The starting design was an 83-residue minibinder modelled against a CARD domain-containing protein from the Unionidae, a family of freshwater mussels.

Target: MADRLPSNTVRKLVNHWGTITQNLQLNDIVGFMISDGTFTKEELAKIKRLPTSRGTEEFLYLLTKKPSRVFNSFLEALRNSNYNDIADIFDESMGLEDNGDDRQAHVFLSEQHHKMYYLQQENEMLRDEIEILMNRFRLVEEGAGKEASAIITTDMAHLARENEELKEEVRELRKKLETSSRKSKSCFLL

Starting design: IEYLYKAYRKMKKTLKEAEDSGLLSEDEIKEFKKYLKEFKKELKKLEDFDDDDADERDRLYEKLGKIYIKIRKIIKPYLKRKR

The predicted pose of the binder on its target:
Amino acid sequence: MADRLPSNTVRKLVNHWGTITQNLQLNDIVGFMISDGTFTKEELAKIKRLPTSRGTEEFLYLLTKKPSRVFNSFLEALRNSNYNDIADIFDESMGLEDNGDDRQAHVFLSEQHHKMYYLQQENEMLRDEIEILMNRFRLVEEGAGKEASAIITTDMAHLARENEELKEEVRELRKKLETSSRKSKSCFLL
Amino acid sequence: IEYLYKAYRKMKKTLKEAEDSGLLSEDEIKEFKKYLKEFKKELKKLEDFDDDDADERDRLYEKLGKIYIKIRKIIKPYLKRKR
Repeated sequence: MADRLPSNTVRKLVNHWGTITQNLQLNDIVGFMISDGTFTKEELAKIKRLPTSRGTEEFLYLLTKKPSRVFNSFLEALRNSNYNDIADIFDESMGLEDNGDDRQAHVFLSEQHHKMYYLQQENEMLRDEIEILMNRFRLVEEGAGKEASAIITTDMAHLARENEELKEEVRELRKKLETSSRKSKSCFLL
Repeated sequence: IEYLYKAYRKMKKTLKEAEDSGLLSEDEIKEFKKYLKEFKKELKKLEDFDDDDADERDRLYEKLGKIYIKIRKIIKPYLKRKR
């Protein structure tokens, strides 16, 4: 069986998710990861299509699905690229005991990841539909009256509103992930 | 999982509209119905899943995502033809 990341390592990723995604420039380490053959071209293409912080989130999620040796390569890449402060997160021998079943952290990450992916796919479809309507609006303006243009403009406004609602939902999901990281720290205070 | 049931209902509604419109071929409608049935079947498996095996849960979500993309490929030409 493939060697999964230890639950403590996944918890450290969740606890420091915001810090890592805000401070790690993935391009600094990607060359090292490609040389080791630890990621496929398809995985890297998916990451590169995303905005920078989203690409880092996708990368970290994929790390949790890969064998532990891939995570060791990630740590080496961090140290070779002067990200020792991030690498030290995982080297700390603070003696924090695993307080139970950390499969909840894996499940939480998985569900947030898949929901965000679904919302992004729906957002892309809405953008495509808006483009179709804009093309029809252009054609109607050339050959038809103001009334047809108003109907198309109304449809575009509805789709734009739905698109903004989806963006807000994605923002709330990211906030939820950060709150889960803080919840893990509050167990320390008990 | 509620968002996936919402997606299912939206796609089911779109299927009815597409059938009534005649803008999709008989083969396209048949394929849409097939994938929609598969989507609901896998969604019920995810709902009934109470094993905490994260890898199997991810596999179910990935399969639902693939079916969703196949359905969206049918919906996109319908939307282009609609007006």

The binder's third helix lay along a helical stretch of the target, from about V107 to R136, while its first helix reached target K115 and Y118. All structures and binding effects described here are model predictions, and experiments might show otherwise. Each variant was built from and compared with the baseline, the best design up to that point.

## Variant 1: positions 54 and 65

Mutating A to G at position 54 and G to H at position 65, both in helix 3, improved predicted binding and set a new baseline. Position 54 only grazed the target either way. G65 had made no stable contact, whereas H65 packed against target H114 and Y117, and binder Y61 gained a hydrogen bond to target E111. The added ring was the likelier contributor, although neither mutation was tested alone.

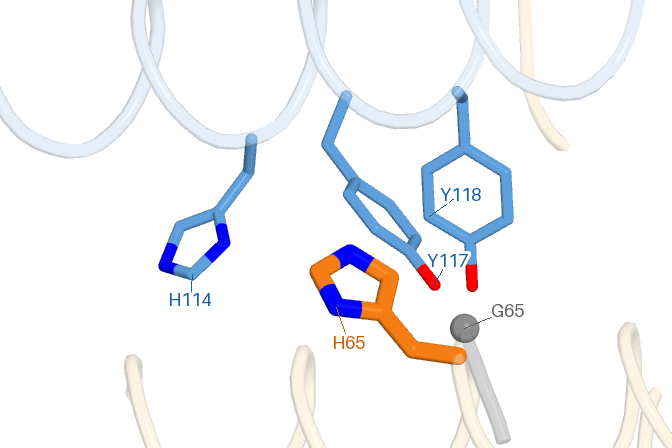
G to H at position 65 beside target H114, Y117 and Y118, with the old side chain gray, the new one orange and target residues blue. In every panel, a dashed line is a polar contact in that particular model; the discussion ignores those that don't recur across predictions.

## Variant 2: position 54

Predicted binding improved with G to L at position 54, which was carried forward. Glycine had only brushed target K65, but leucine packed against target R4, R103 and H106, probably exploiting the nonpolar portions of those side chains. Binder D55 also switched its salt bridge from target K65 to R4.

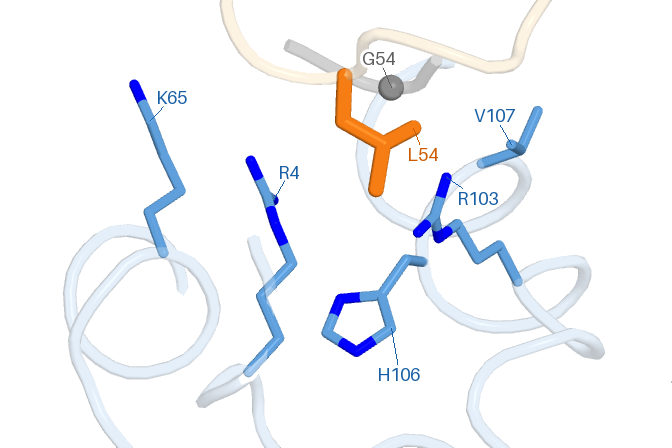
G to L at position 54, with target R4, K65, R103, H106 and V107.

## Variant 3: positions 10 and 79

Combining K to R at position 10, in helix 1, with L to E at position 79, in helix 3, reduced predicted binding. K10 had formed salt bridges with target E122 and E162; arginine kept only the former, adding a hydrogen bond to Y118. L79 had packed against target E129, where glutamate now put like charges together. Binder K80 and K82 lost contacts too, suggesting that repulsion loosened this end.

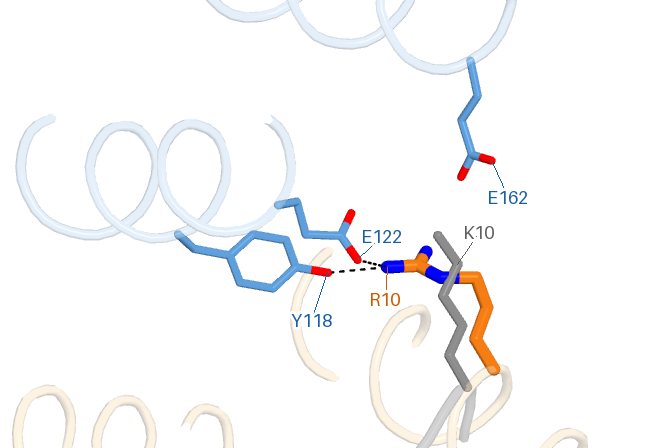
K to R at position 10, with target Y118, E122 and E162.

## Variant 4: positions 51, 68, 72 and 80

This variant joined D to K at position 51, in a loop, with three helix 3 mutations: Y to K at position 68, R to W at position 72 and K to I at position 80. Predicted binding improved, making it the baseline.

K68 retained the tyrosine's packing on target Y118 and traded contact with Q121 for a salt bridge to E122. W72 gave up the arginine's polar bonds to target Q121 and E124, laying its broad ring against M125 and D128. Position 51 still skimmed target V107, and position 80 still packed on I132. The new charge pair and aromatic surface may both have helped, but their effects were not separated.

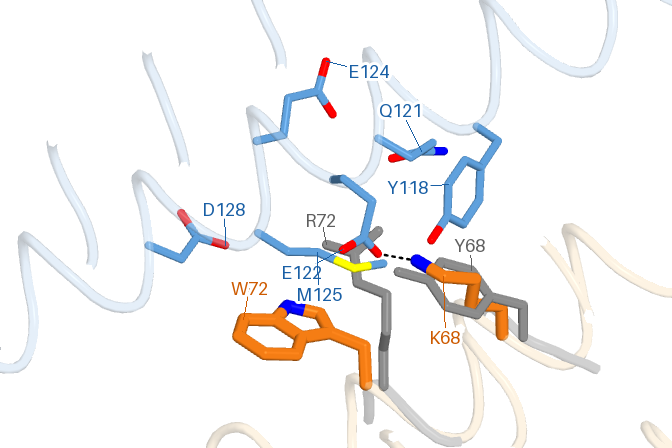
Y to K at position 68 and R to W at position 72, with target Y118, Q121, E122, E124, M125 and D128.

## Variant 5: position 55

On its own, D to F at position 55 in helix 3 reduced predicted binding. The aspartate's salt bridge to target R4 disappeared, and phenylalanine made only glancing contact with target K65. Negative charge apparently suited these basic surroundings better than hydrophobic bulk.

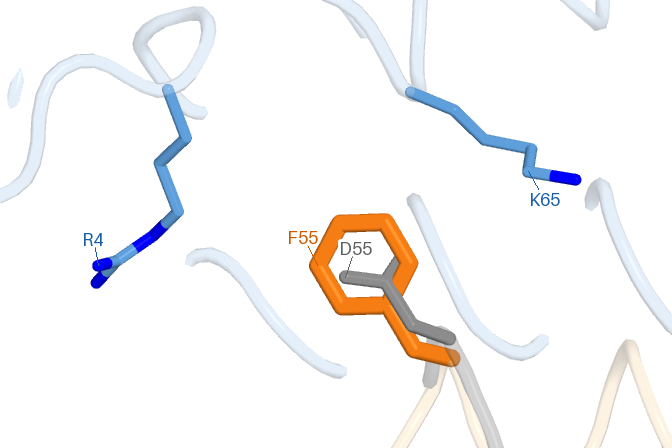
D to F at position 55, with target R4 and K65.

## Variant 6: positions 57, 68, 80 and 82

With R to K at position 57, K to L at position 68, I to L at position 80 and, in the terminal loop, K to V at position 82, predicted binding was sharply reduced. K57 kept the salt bridge to target E111 but not the arginine's packing. L68 still met target Y118 but could not pair with E122, while L80 preserved contact with I132. V82 lost the backbone hydrogen bond with target R136, and binder H65 lost its bond to H114. These losses plausibly added up.

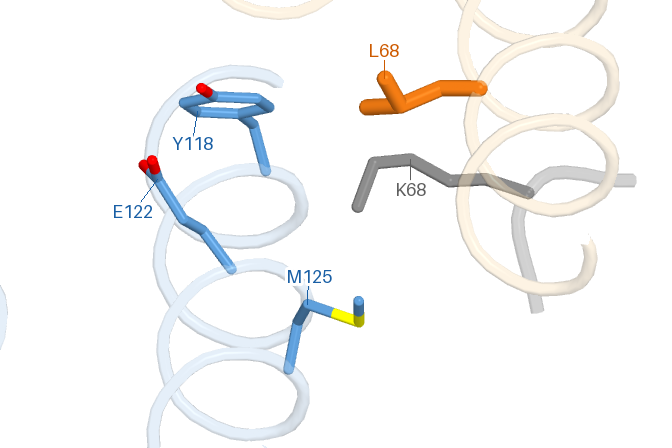
K to L at position 68, with target Y118, E122 and M125.

## Variant 7: position 83

Mutating R to P at position 83, the binder's last residue, left predicted binding essentially unchanged, and the baseline stayed. Both residues lay at the fringe of target R136, with little to gain or lose. Binder H65 picked up a backbone hydrogen bond with target Q121, to no evident benefit.

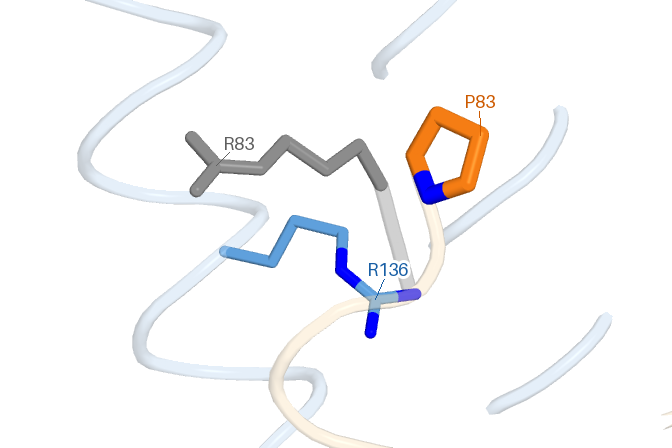
R to P at position 83, with target R136.

## Variant 8: positions 3 and 54

Predicted binding was reduced by Y to H at position 3, in helix 1, together with L to I at position 54. Histidine kept the packing on target K115 and Y118 and added a backbone hydrogen bond. Isoleucine retained target H106 and V107 but lost R4 and R103. Branching closer to the backbone may have limited its reach, though the smaller ring at position 3 could also have mattered.

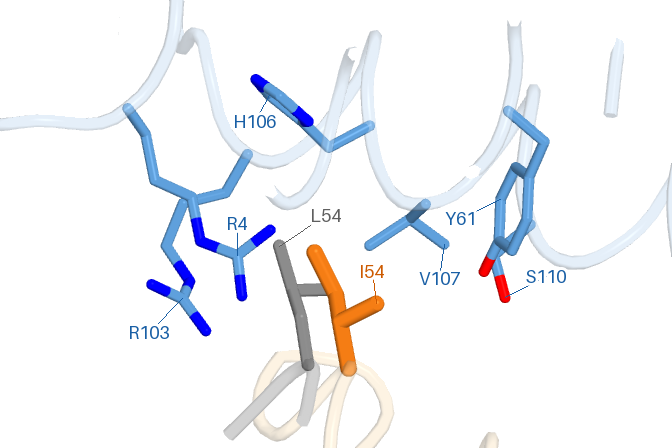
L to I at position 54, with target R4, Y61, R103, H106, V107 and S110.

## Variant 9: positions 7 and 55

Pairing A to L at position 7, in helix 1, with D to S at position 55 reduced predicted binding. Leucine packed on target Y118, as alanine already had. Serine made no lasting contact, forfeiting the salt bridge to target R4, and binder L54 lost R4 as well. As with phenylalanine, removing the charge at position 55 was a likely cause.

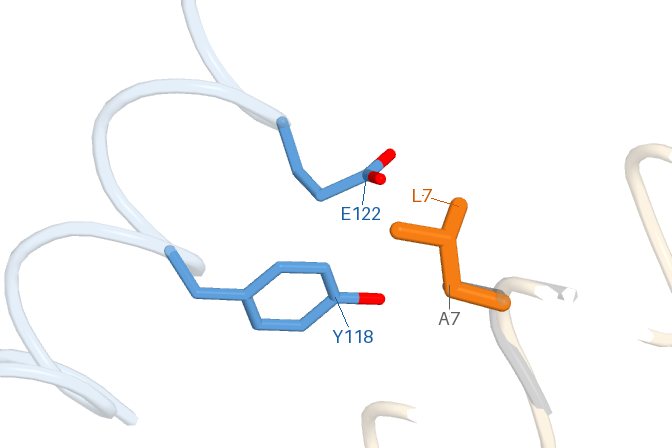
A to L at position 7, with target Y118 and E122.

## Variant 10: positions 3, 57, 58 and 82

The mutations were Y to F at position 3, R to E at position 57, D to L at position 58 and K to A at position 82. Predicted binding was greatly reduced. The variant could not be placed reliably on the target, so its contacts were unknown. In helix 3 of the baseline, R57 had paired with target E111, while D58 had hydrogen-bonded to target Y61 and H114 and paired with target K65. Reversing one charge and removing the other could have undone this polar network.

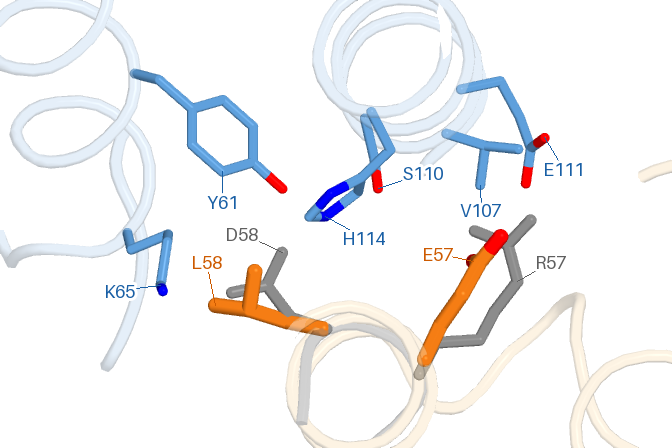
D to L at position 58 and R to E at position 57, laid onto the earlier design's pose, with target Y61, K65, V107, S110, E111 and H114.

## Variant 11: position 58

The single mutation D to H at position 58 greatly reduced predicted binding. Histidine merely grazed target H114, replacing none of the aspartate's bonds, and binder L54 and D55 both lost target R4. A new salt bridge from binder D52 to target R103 did not compensate. This site appeared to need a compact carboxylate that could accept hydrogen bonds and balance a lysine's charge.

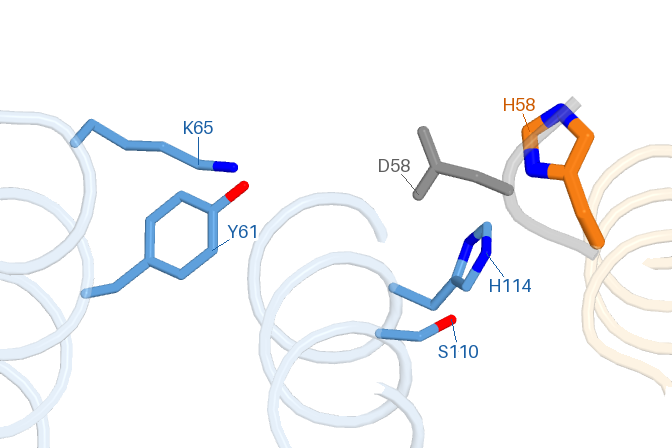
D to H at position 58, with target Y61, K65, S110 and H114.

## Variant 12: positions 3, 4, 65 and 72

A large reduction in predicted binding followed Y to E at position 3, L to M at position 4, H to M at position 65 and W to Y at position 72. In helix 1, E3 kept the tyrosine's partners and M4 packed more closely on target Y118. M65 retained target Y117 and Y118 and reached Q121 but lost H114, while Y72 held M125 but lost D128. Binder Y61 also lost target E111. Weakening around the middle of the interface may have outweighed the peripheral gains.

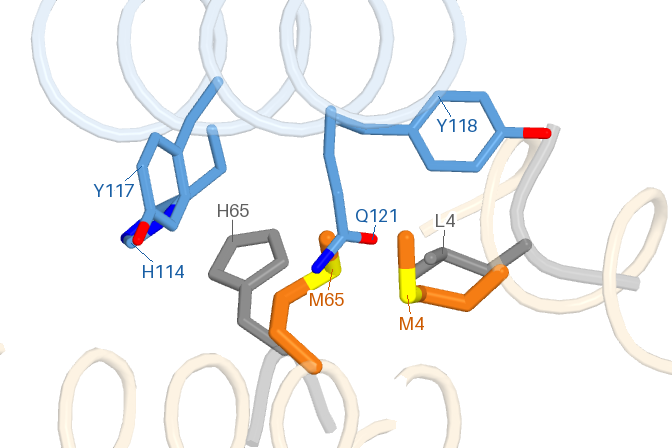
H to M at position 65 and L to M at position 4, with target H114, Y117, Y118 and Q121.

## Variant 13: positions 49, 52, 69 and 83

Three loop mutations, F to T at position 49, D to T at position 52 and R to P at position 83, accompanied I to A at position 69 in helix 3. Predicted binding improved, and all were carried forward.

Position 49 remained without a stable contact and position 83 stayed peripheral, while position 52 gained a backbone hydrogen bond with target R103. Alanine gave up most of the isoleucine's contact with target Q121, but binder K68 now packed on Q121 and M125. The smaller neighbour may have made room, although K68 had gained the same contacts in variant 9, so they alone did not explain the improvement.

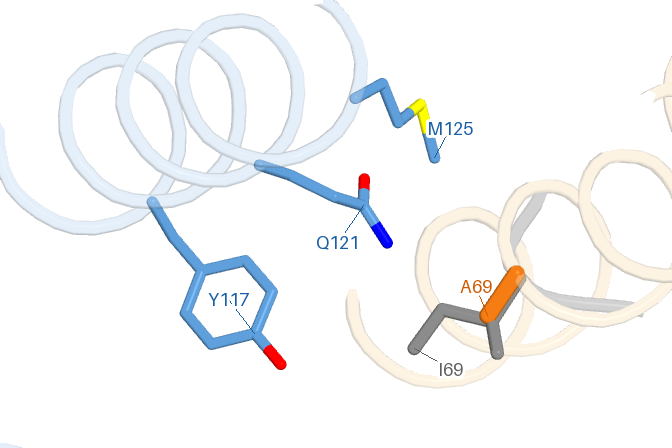
I to A at position 69, with target Y117, Q121 and M125.

## Variant 14: positions 3 and 82

Introducing Y to R at position 3 and K to P at position 82 strongly reduced predicted binding. R3 kept target Y118 and exchanged K115 for L119 and a salt bridge to E169. P82 lost the backbone hydrogen bond with target R136. Binder A7 also lost target Y118, and binder R57 and Y61 lost their polar bonds to E111, suggesting that the new charge pair came with a poorer overall fit.

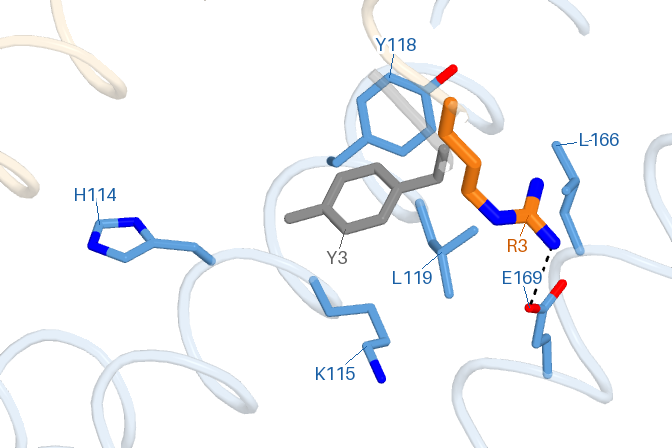
Y to R at position 3, with target H114, K115, Y118, L119, L166 and E169.

## Variant 15: positions 51, 57, 68 and 76

After K to I at position 51, R to E at position 57, K to P at position 68 and K to R at position 76, predicted binding was much reduced. I51 preserved packing on target V107, and R76 kept the salt bridge to D128 while reaching I132. However, E57 lost the bridge to target E111, which binder Y61 also released. P68 kept only target Y118, losing Q121, E122 and M125. Charge reversal and a helix-disrupting proline were both plausible causes.

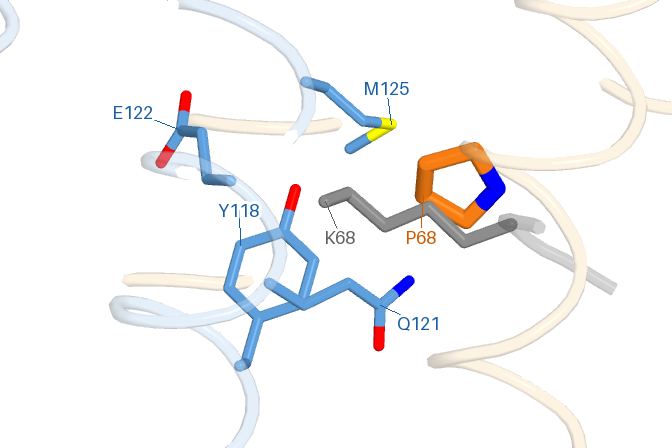
K to P at position 68, with target Y118, Q121, E122 and M125.

## What the target favored

Variant 13 was the best design overall, with a confidently modelled interface and predicted binding greatly improved over the start.

Final design: IEYLYKAYRKMKKTLKEAEDSGLLSEDEIKEFKKYLKEFKKELKKLEDTDKTDLDERDRLYEKLHKIKAKIWKIIKPYLIRKP

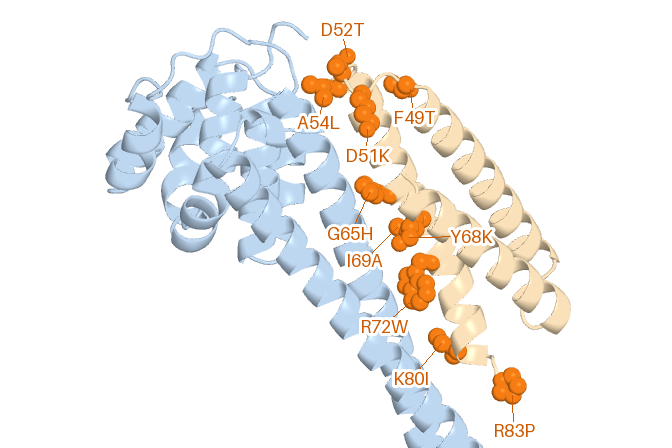
The final complex, with the target pale blue, the binder pale orange and side chains that differ from the start as orange spheres.

The predictions favored a binder whose third helix matched the changing chemistry along the target. At one end, they preferred leucine at position 54, against target R4, R103, H106 and V107, and aspartates at positions 55 and 58, facing target R4, Y61, K65 and H114. The evidence was clearest here, because each position was mutated alone.

Further along, support came from combined mutations and modelled contacts. It pointed to binder R57 and Y61 against target E111, a hydrogen-bonding ring at position 65 beside H114 and Y117, and lysine at position 68 for E122. Beyond these, binder W72 covered target M125 and D128, K76 paired with D128, and L79 and I80 supplied hydrophobic packing. In helix 1, tyrosine at position 3 against target K115 and Y118 was never bettered.

The changes to avoid, according to the predictions, were removing the charge at position 55 or 58 and, less certainly, placing acids at position 57 or 79, introducing proline within helix 3, or replacing K82 beside target R136.